The target is a putative metal-sulfur cluster biosynthetic enzyme from Fructobacillus.

Target sequence: MTISNEKKEEIMATLATVIDPDFRIDIVNLGFINSVDLDDQGQVVIDMTLTVIGCPIMGQLEEMVEDALKIVEGVHSVQITYTWDPAWSIERMTPYAKAFLGLS

Starting nanobody, numbered sequentially along the chain: DVQLVESGGGLVQAGGSLRLSCAASGFISSRAVSYWGRQAPGKGREWVSGILVSNGRTYYASSVKGRFTISRDNAKNTLYLQMNNLKPEDTALYYCATSTPSGPDYLAVETYWGQGTQVTVSS

Backbone model:
């Protein structure tokens, strides 16, 4: 099933409220999100790339994403997958995120 | 392009209240998230509170929950932060920002932010 652009936008805006506990900025501006899919059973699949493989806060971050998305209409479950090719790089960050962290 | 201008900052005694405003010029998507951040002198930036434009759902950092209230007037294109029971540790430059999904497949975001308004809480 193909999710509408409007639902995808809502999910992305909701993910922008999920704050990475180390960087203290949202995971969307950090460039962590690769793709978002919603199936006809209400499962959202989020593919992510974090800054390092085996990040110690992955479990905490997954819980935060699940909690944020479960209250979105039409979402009944959340699955998170990880892709590391291409690896995360500073170019994934928005100009806002770079300014927030004193980079750029 | 969107320009954001904050106002309403000032000097207030501990226990007092202030209401911040963030006026936006330009289009804000109904799918955006708008939020307040702050930066205390000599410290890193901190996310404070956010609101989803589409449905008005609100989010708060634990340090301000129960004391601050975010709201948005869609007709005026203006974001607000009502700050009650202010403490000296709330002293900071407060800025608003808005993130809107953009790019191919709406998987990127474009974020605009303002220059900020100073809030100083005296003991």
């Amino acid at each position: 099933m193909t999710i509408s652009n409007e639902k995808k936008e809502e999910i992305m805006a909701t993910l922008a409220t999920v704050i990475d506990p180390d960087f203290r900025i949202d995971i969307v501006n950090l460039g962590f999100i690769n793709s978002v899919d919603l199936d006809d059973q209400g499962q959202v699949v989020i593919d992510m790339t974090l800054t390092v493989i085996g990040c110690p806060i992955m479990g905490q971050l997954e819980e935060m994403v699940e909690d944020a998305l479960k209250i979105v209409e039409g979402v009944h479950s959340v699955q998170i997958t990880y892709t590391w090719d291409p690896a995360w790089s500073i170019e994934r960050m928005t100009p806002y995120a770079k300014a927030f962290l004193g980079l750029s | 392009d969107v320009q954001l201008v904050e106002s309403g900052g000032g000097l207030v005694q501990a226990g007092g209240s202030l209401r911040l405003s963030c006026a936006a010029s330009g289009f804000i998507s109904s799918r955006a998230v708008s939020y307040w951040g702050r930066q205390a002198p000599g410290k890193g930036r901190e996310w404070v509170s956010g609101i989803l434009v589409s449905n008005g759902r609100t989010y708060y950092a634990s340090s301000v929950k129960g004391r601050f209230t975010i709201s948005r007037d869609n007709a005026k294109n203006t974001l607000y932060l009502q700050m009650n029971n202010l403490k000296p540790e709330d002293t900071a430059l407060y800025y608003c920002a808005t993130s809107t999904p953009s790019g191919p497949d709406y998987l990127a975001v474009e974020t605009y932010w303002g220059q900020g308004t100073q809030v100083t809480v005296s003991s």

All structures and binding outcomes described here are computed predictions, not measurements.

## Mutant 1: D105N + T111E

The starting nanobody is the current lead until a mutant betters it. In its CDR3, D105 grazes target K8, while T111 hydrogen-bonds to target N29 and rests against Y96. Predicted binding after D105N + T111E is far worse, and no reliable complex emerges. Burying a charge beside target Y96 could be costly, though the two substitutions cannot be separated.

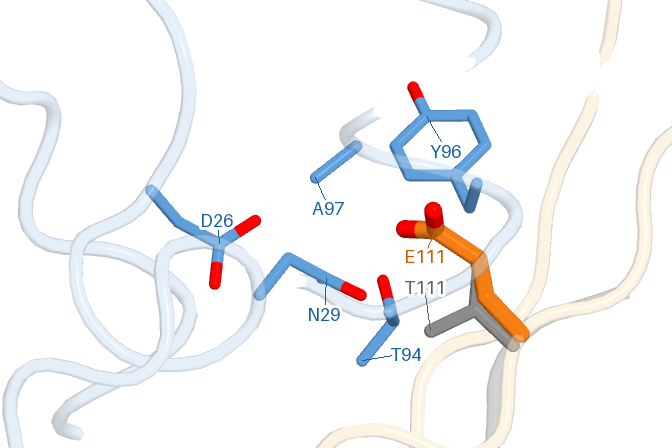
T111E laid onto the lead's pose near target N29, T94 and Y96, with the old side chain gray, the new one orange and target residues blue. Each close-up shows one of several predicted models, with close polar atoms joined by dashes; the text counts only contacts that most of the models share.

## Mutant 2: T111H

T111H alone replaces the binder threonine that meets target N29 and Y96. The prediction is strongly unfavorable. Again the binder cannot be placed with confidence, which suggests that this site suits a compact hydroxyl side chain and has little room for histidine or glutamate.

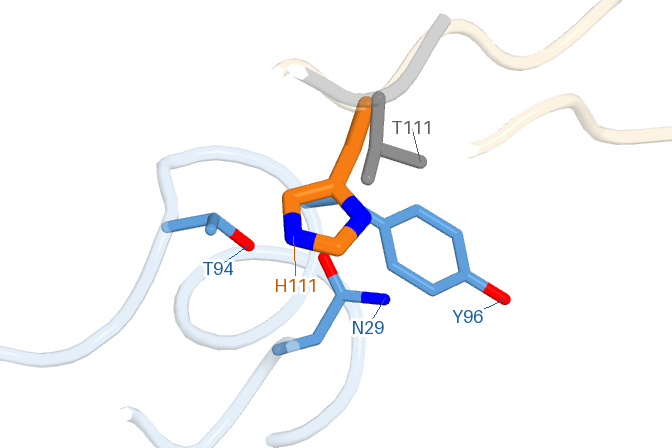
T111H superimposed on the lead's pose, beside target N29, T94 and Y96.

## Mutant 3: S99T + L107G

In CDR3, S99 hydrogen-bonds to target N29, and L107 lies against target S35 and V36. S99T + L107G is expected to raise affinity greatly, and this mutant becomes the current lead.

T99 keeps the hydrogen bond, whereas G107 only brushes target I33 and N34. Binder Y95 gains a hydrogen bond to target Y96, and binder Y106 trades target N5 for K8 and M12. Threonine's branching may steady its hydroxyl, or glycine may let the loop resettle; this pair alone cannot tell which matters.

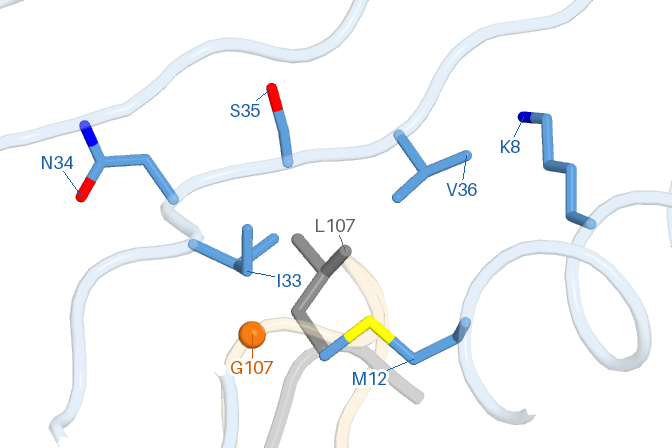
L107G amid target K8, M12 and I33 to V36.

## Mutant 4: S102R

S102R alters a CDR3 serine with no lasting target contact. The variant is predicted to perform worse than the current lead and is set aside. The arginine finds no steady partner either, so the contacts do not explain the decline.

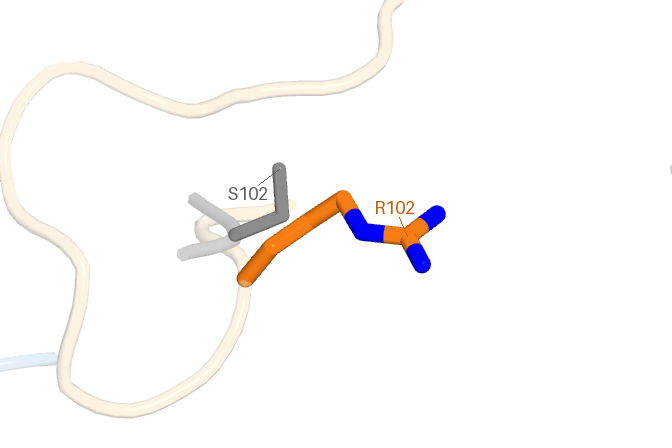
S102R, with no target residue near enough to show.

## Mutant 5: N55S + R57S

Two CDR2 residues of the current lead engage target E10, N55 through a hydrogen bond and R57 through a salt bridge. Modelled binding after N55S + R57S is worse than the lead's. Neither serine holds on to the target, probably because both are too short to reach the carboxylate. How the loss divides between them is unknown.

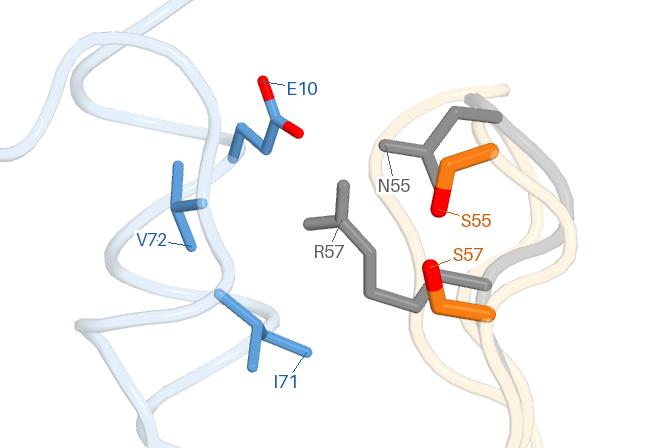
N55S + R57S near target E10, I71 and V72.

## Mutant 6: S102R + G107L

Binder S102 has no steady partner, and G107 skims target I33 and N34. S102R + G107L is computed to be favorable and becomes the current lead.

R102 remains free, but the restored leucine nestles against target M12, I33, N34 and S35, and binder Y106 gains a hydrogen bond to the backbone of target V36. Since S102R alone is unfavorable, the leucine probably supplies the gain by filling space that glycine leaves empty. This also points to S99T as the likelier source of the improvement in mutant 3.

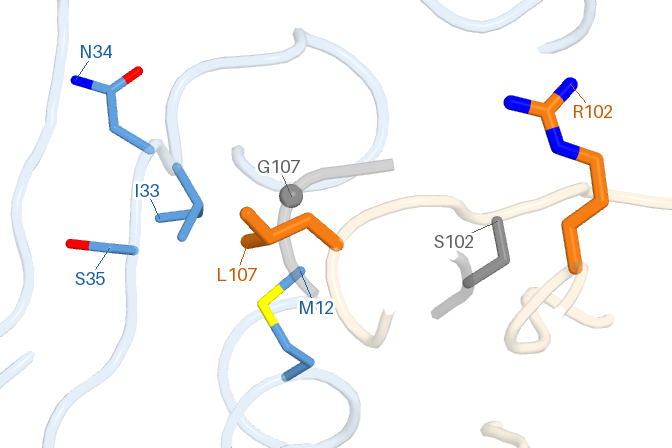
S102R + G107L, with target M12, I33, N34 and S35.

## Mutant 7: S29F + A32S

In CDR1, S29 makes no stable contact and A32 just reaches target A13. S29F + A32S is expected to leave affinity about the same, and the lead stands. F29 finds no partner, and S32 is as marginal as the alanine. Binder V33 gains contact with target A16, and binder R45 a hydrogen bond to the target A99 backbone, without evident benefit.

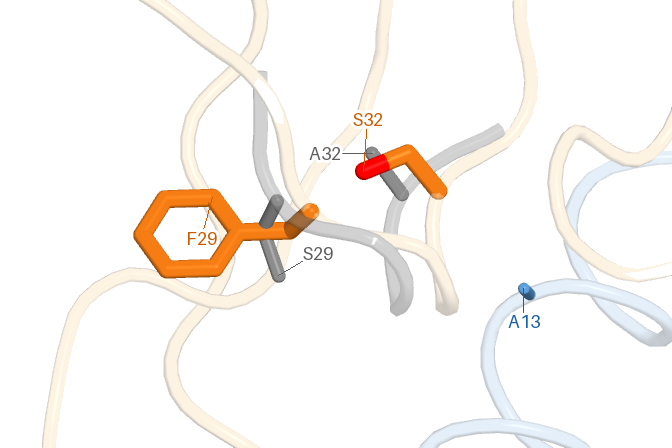
S29F + A32S, with target A13.

## Mutant 8: V53N + V109I

V53 in CDR2 has no regular target contact, while V109 in CDR3 leans on target V28. The V53N + V109I variant fares worse than the current lead in the prediction.

I109 reaches target T94 as well as V28, but binder P101 moves from target E9 to M12, and binder Y106 loses its packing and hydrogen bond with target V36. The larger side chain may nudge CDR3 aside, although V53N could also be responsible.

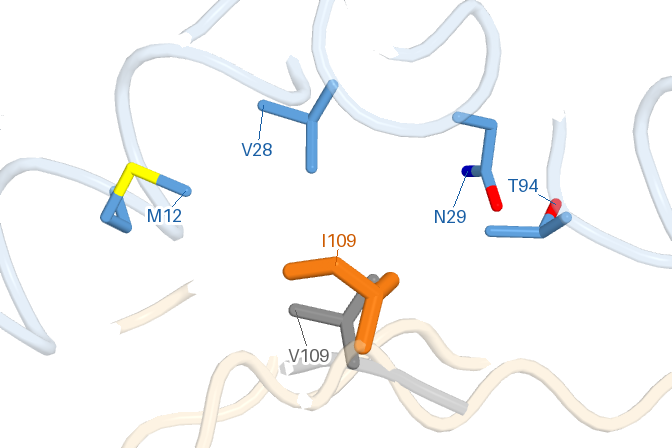
V109I among target M12, V28, N29 and T94.

## Mutant 9: A32Y + V33M

Both CDR1 positions face target A13, A32 glancingly and V33 closely. Binding after A32Y + V33M is predicted to be far worse than that of the current lead. Y32 now meets target E9, and M33 meets target T17. The helix surface around target A13 seems to call for a close approach, which either bulky replacement could hinder.

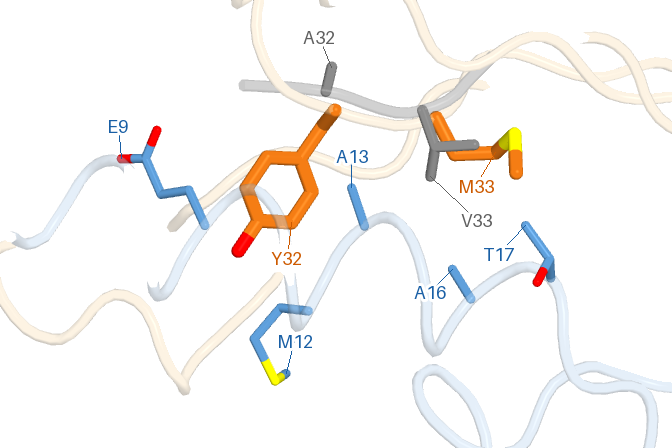
A32Y + V33M along target E9, M12, A13, A16 and T17.

## Mutant 10: G103D + L107Y

In CDR3, G103 lightly contacts target E9, and L107 covers target M12, I33, N34 and S35. G103D + L107Y is modelled as highly unfavorable.

Y107 keeps only target N34 and S35, and D103 has no steady partner. Binder P101 loses target E9, and binder Y106 lets go of target V36. Tyrosine may fit the hydrophobic patch poorly, and aspartate may be repelled by target E9 or strain a turn that needs glycine.

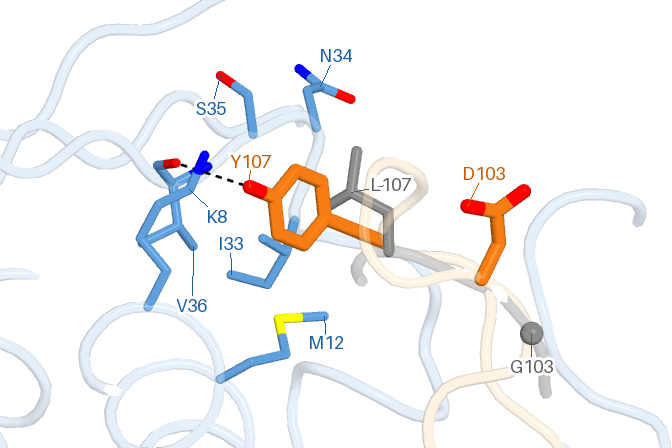
G103D + L107Y near target K8, M12 and I33 to V36.

## Mutant 11: S29F + S34T

Neither S29 nor S34 in CDR1 touches the target consistently. S29F + S34T is expected to lower affinity sharply, and no dependable binding arrangement is found. Contacts offer no explanation. Because S29F is tolerated alongside A32S, the phenylalanine cannot simply be blamed.

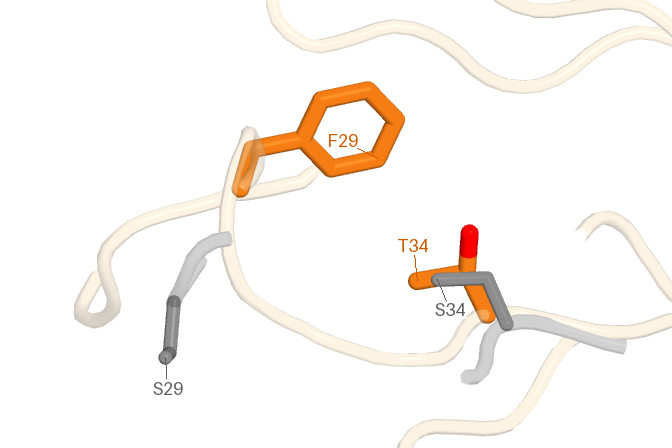
S29F + S34T laid onto the lead's pose, with no target residue in drawing range.

## Mutant 12: Y35F + Y106K

Y35 in CDR1 hydrogen-bonds to target N29 and presses on Y96. Y106 in CDR3 lies across target K8, M12 and V36, bonding to the V36 backbone. The Y35F + Y106K variant is predicted to perform far worse than the current lead.

The binder shifts: F35 moves to target T17, K106 makes no lasting contact, and binder W47, L52 and Y59 lose target I19, A13 and T17, respectively. New contacts from binder R31 and V33 do not compensate. Losing either the hydroxyl at position 35 or the ring at 106 could plausibly remove an anchor.

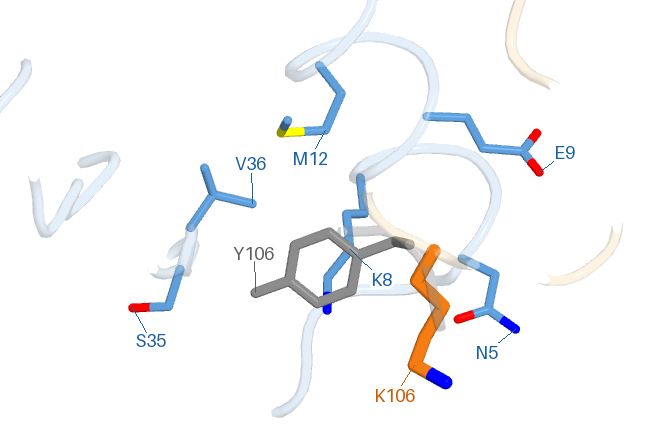
Y106K beside target K8, E9, M12 and V36.

## Mutant 13: S34T

S34T alone adds a methyl group to a CDR1 serine that lacks a steady target partner. Predicted binding is better, and this mutant becomes the current lead.

T34 makes no steady contact either. However, binder P101 gains target M12 and A13, and binder R45 bonds to the target A99 backbone, while binder Y106 gives up target K8 and V36. The benefit is probably indirect, through the shaping of the loops, and mutant 11 indicates that it does not survive the company of S29F.

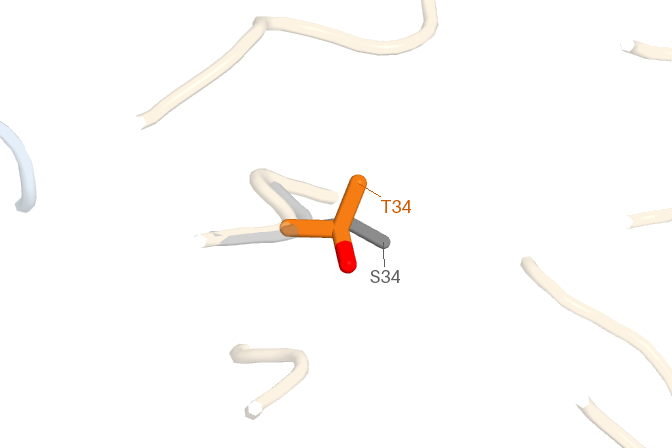
S34T, with no target residue close enough to appear.

## Mutant 14: V33N

V33N replaces the CDR1 valine that sits against target A13. The computed effect is very unfavorable, and the binder has no trustworthy placement. Asparagine would probably shed water at this nonpolar spot without gaining hydrogen bonds in return.

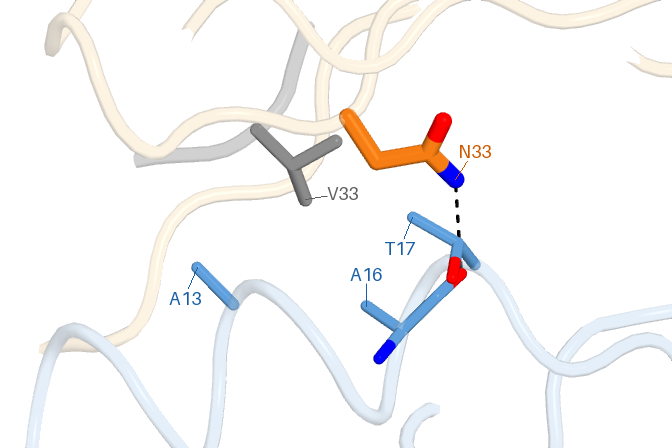
V33N overlaid on the lead's pose, facing target A13, A16 and T17.

## Mutant 15: R31Q + R57S

R31 in CDR1 lies along target E6 and E9, forming a salt bridge with E9, and R57 in CDR2 now rests on target I71. R31Q + R57S is expected to leave affinity roughly intact, and the lead is retained.

Q31 preserves the packing without the salt bridge, S57 disengages, and binder P104 loses its packing with target V36. Neither charge appears essential here. In contrast to mutant 5, binder N55 remains and R57 has no salt bridge to lose.

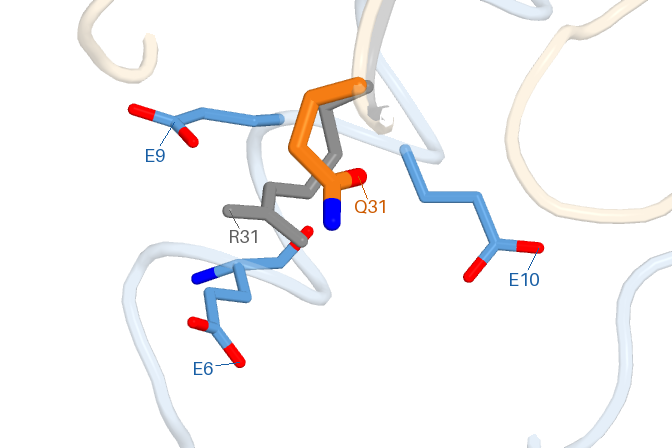
R31Q next to target E6, E9 and E10.

## Mutant 16: D105E

D105E lengthens a CDR3 aspartate that brushes target M12, I33, N34 and S35. The variant performs worse than the current lead in the prediction.

E105 has no stable contact. Binder P104 loses its packing and backbone hydrogen bond with target V36, and binder Y106 leaves target G31, although binder L107 gains target S35. The shorter aspartate may help hold the loop in a shape that pairs with the target backbone.

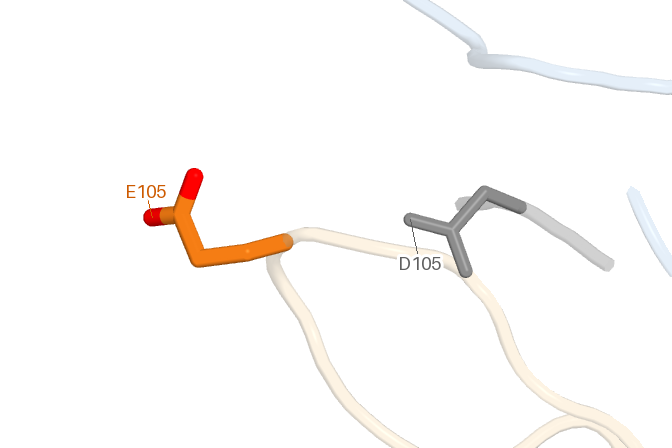
D105E with the earlier binder laid onto the new pose and no target residue near enough to draw.

## What the target asks of a binder

The best design is mutant 13, which carries S34T + S99T + S102R and is predicted to bind far better than the start, with a confidently modelled interface.

Final sequence: DVQLVESGGGLVQAGGSLRLSCAASGFISSRAVTYWGRQAPGKGREWVSGILVSNGRTYYASSVKGRFTISRDNAKNTLYLQMNNLKPEDTALYYCATTTPRGPDYLAVETYWGQGTQVTVSS

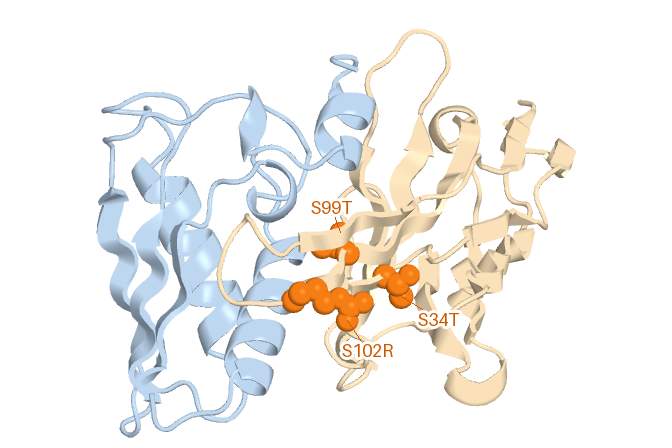
The final complex, with the target pale blue, the binder pale orange and the side chains of S34T + S99T + S102R as orange spheres.

The predictions favor hydroxyl groups around target N29, supplied by binder Y35, T99 and T111, and close packing around target Y96 from binder Y35, Y95, A97, T111 and W113. They favor compact nonpolar residues against the target helix bearing A13, namely binder V33, L52 and P101. The framework also contributes, with binder R45, E46 and W47 meeting target F100, R24 and I19, respectively.

In CDR3, the favored shape lets binder P104 and Y106 pair backbone to backbone with target V36 and I33. Aspartate is preferred to glutamate at binder position 105, and leucine to glycine at 107, though that leucine is not a main contact in the final complex. Threonine at binder position 34 seems to help indirectly, whereas R102 shows no benefit of its own.

The predictions disfavor larger or charged side chains at binder position 111 and asparagine at 33. They also disfavor the paired substitutions that enlarge positions 32 and 33, replace both Y35 and Y106, or combine G103D with L107Y or S29F with S34T.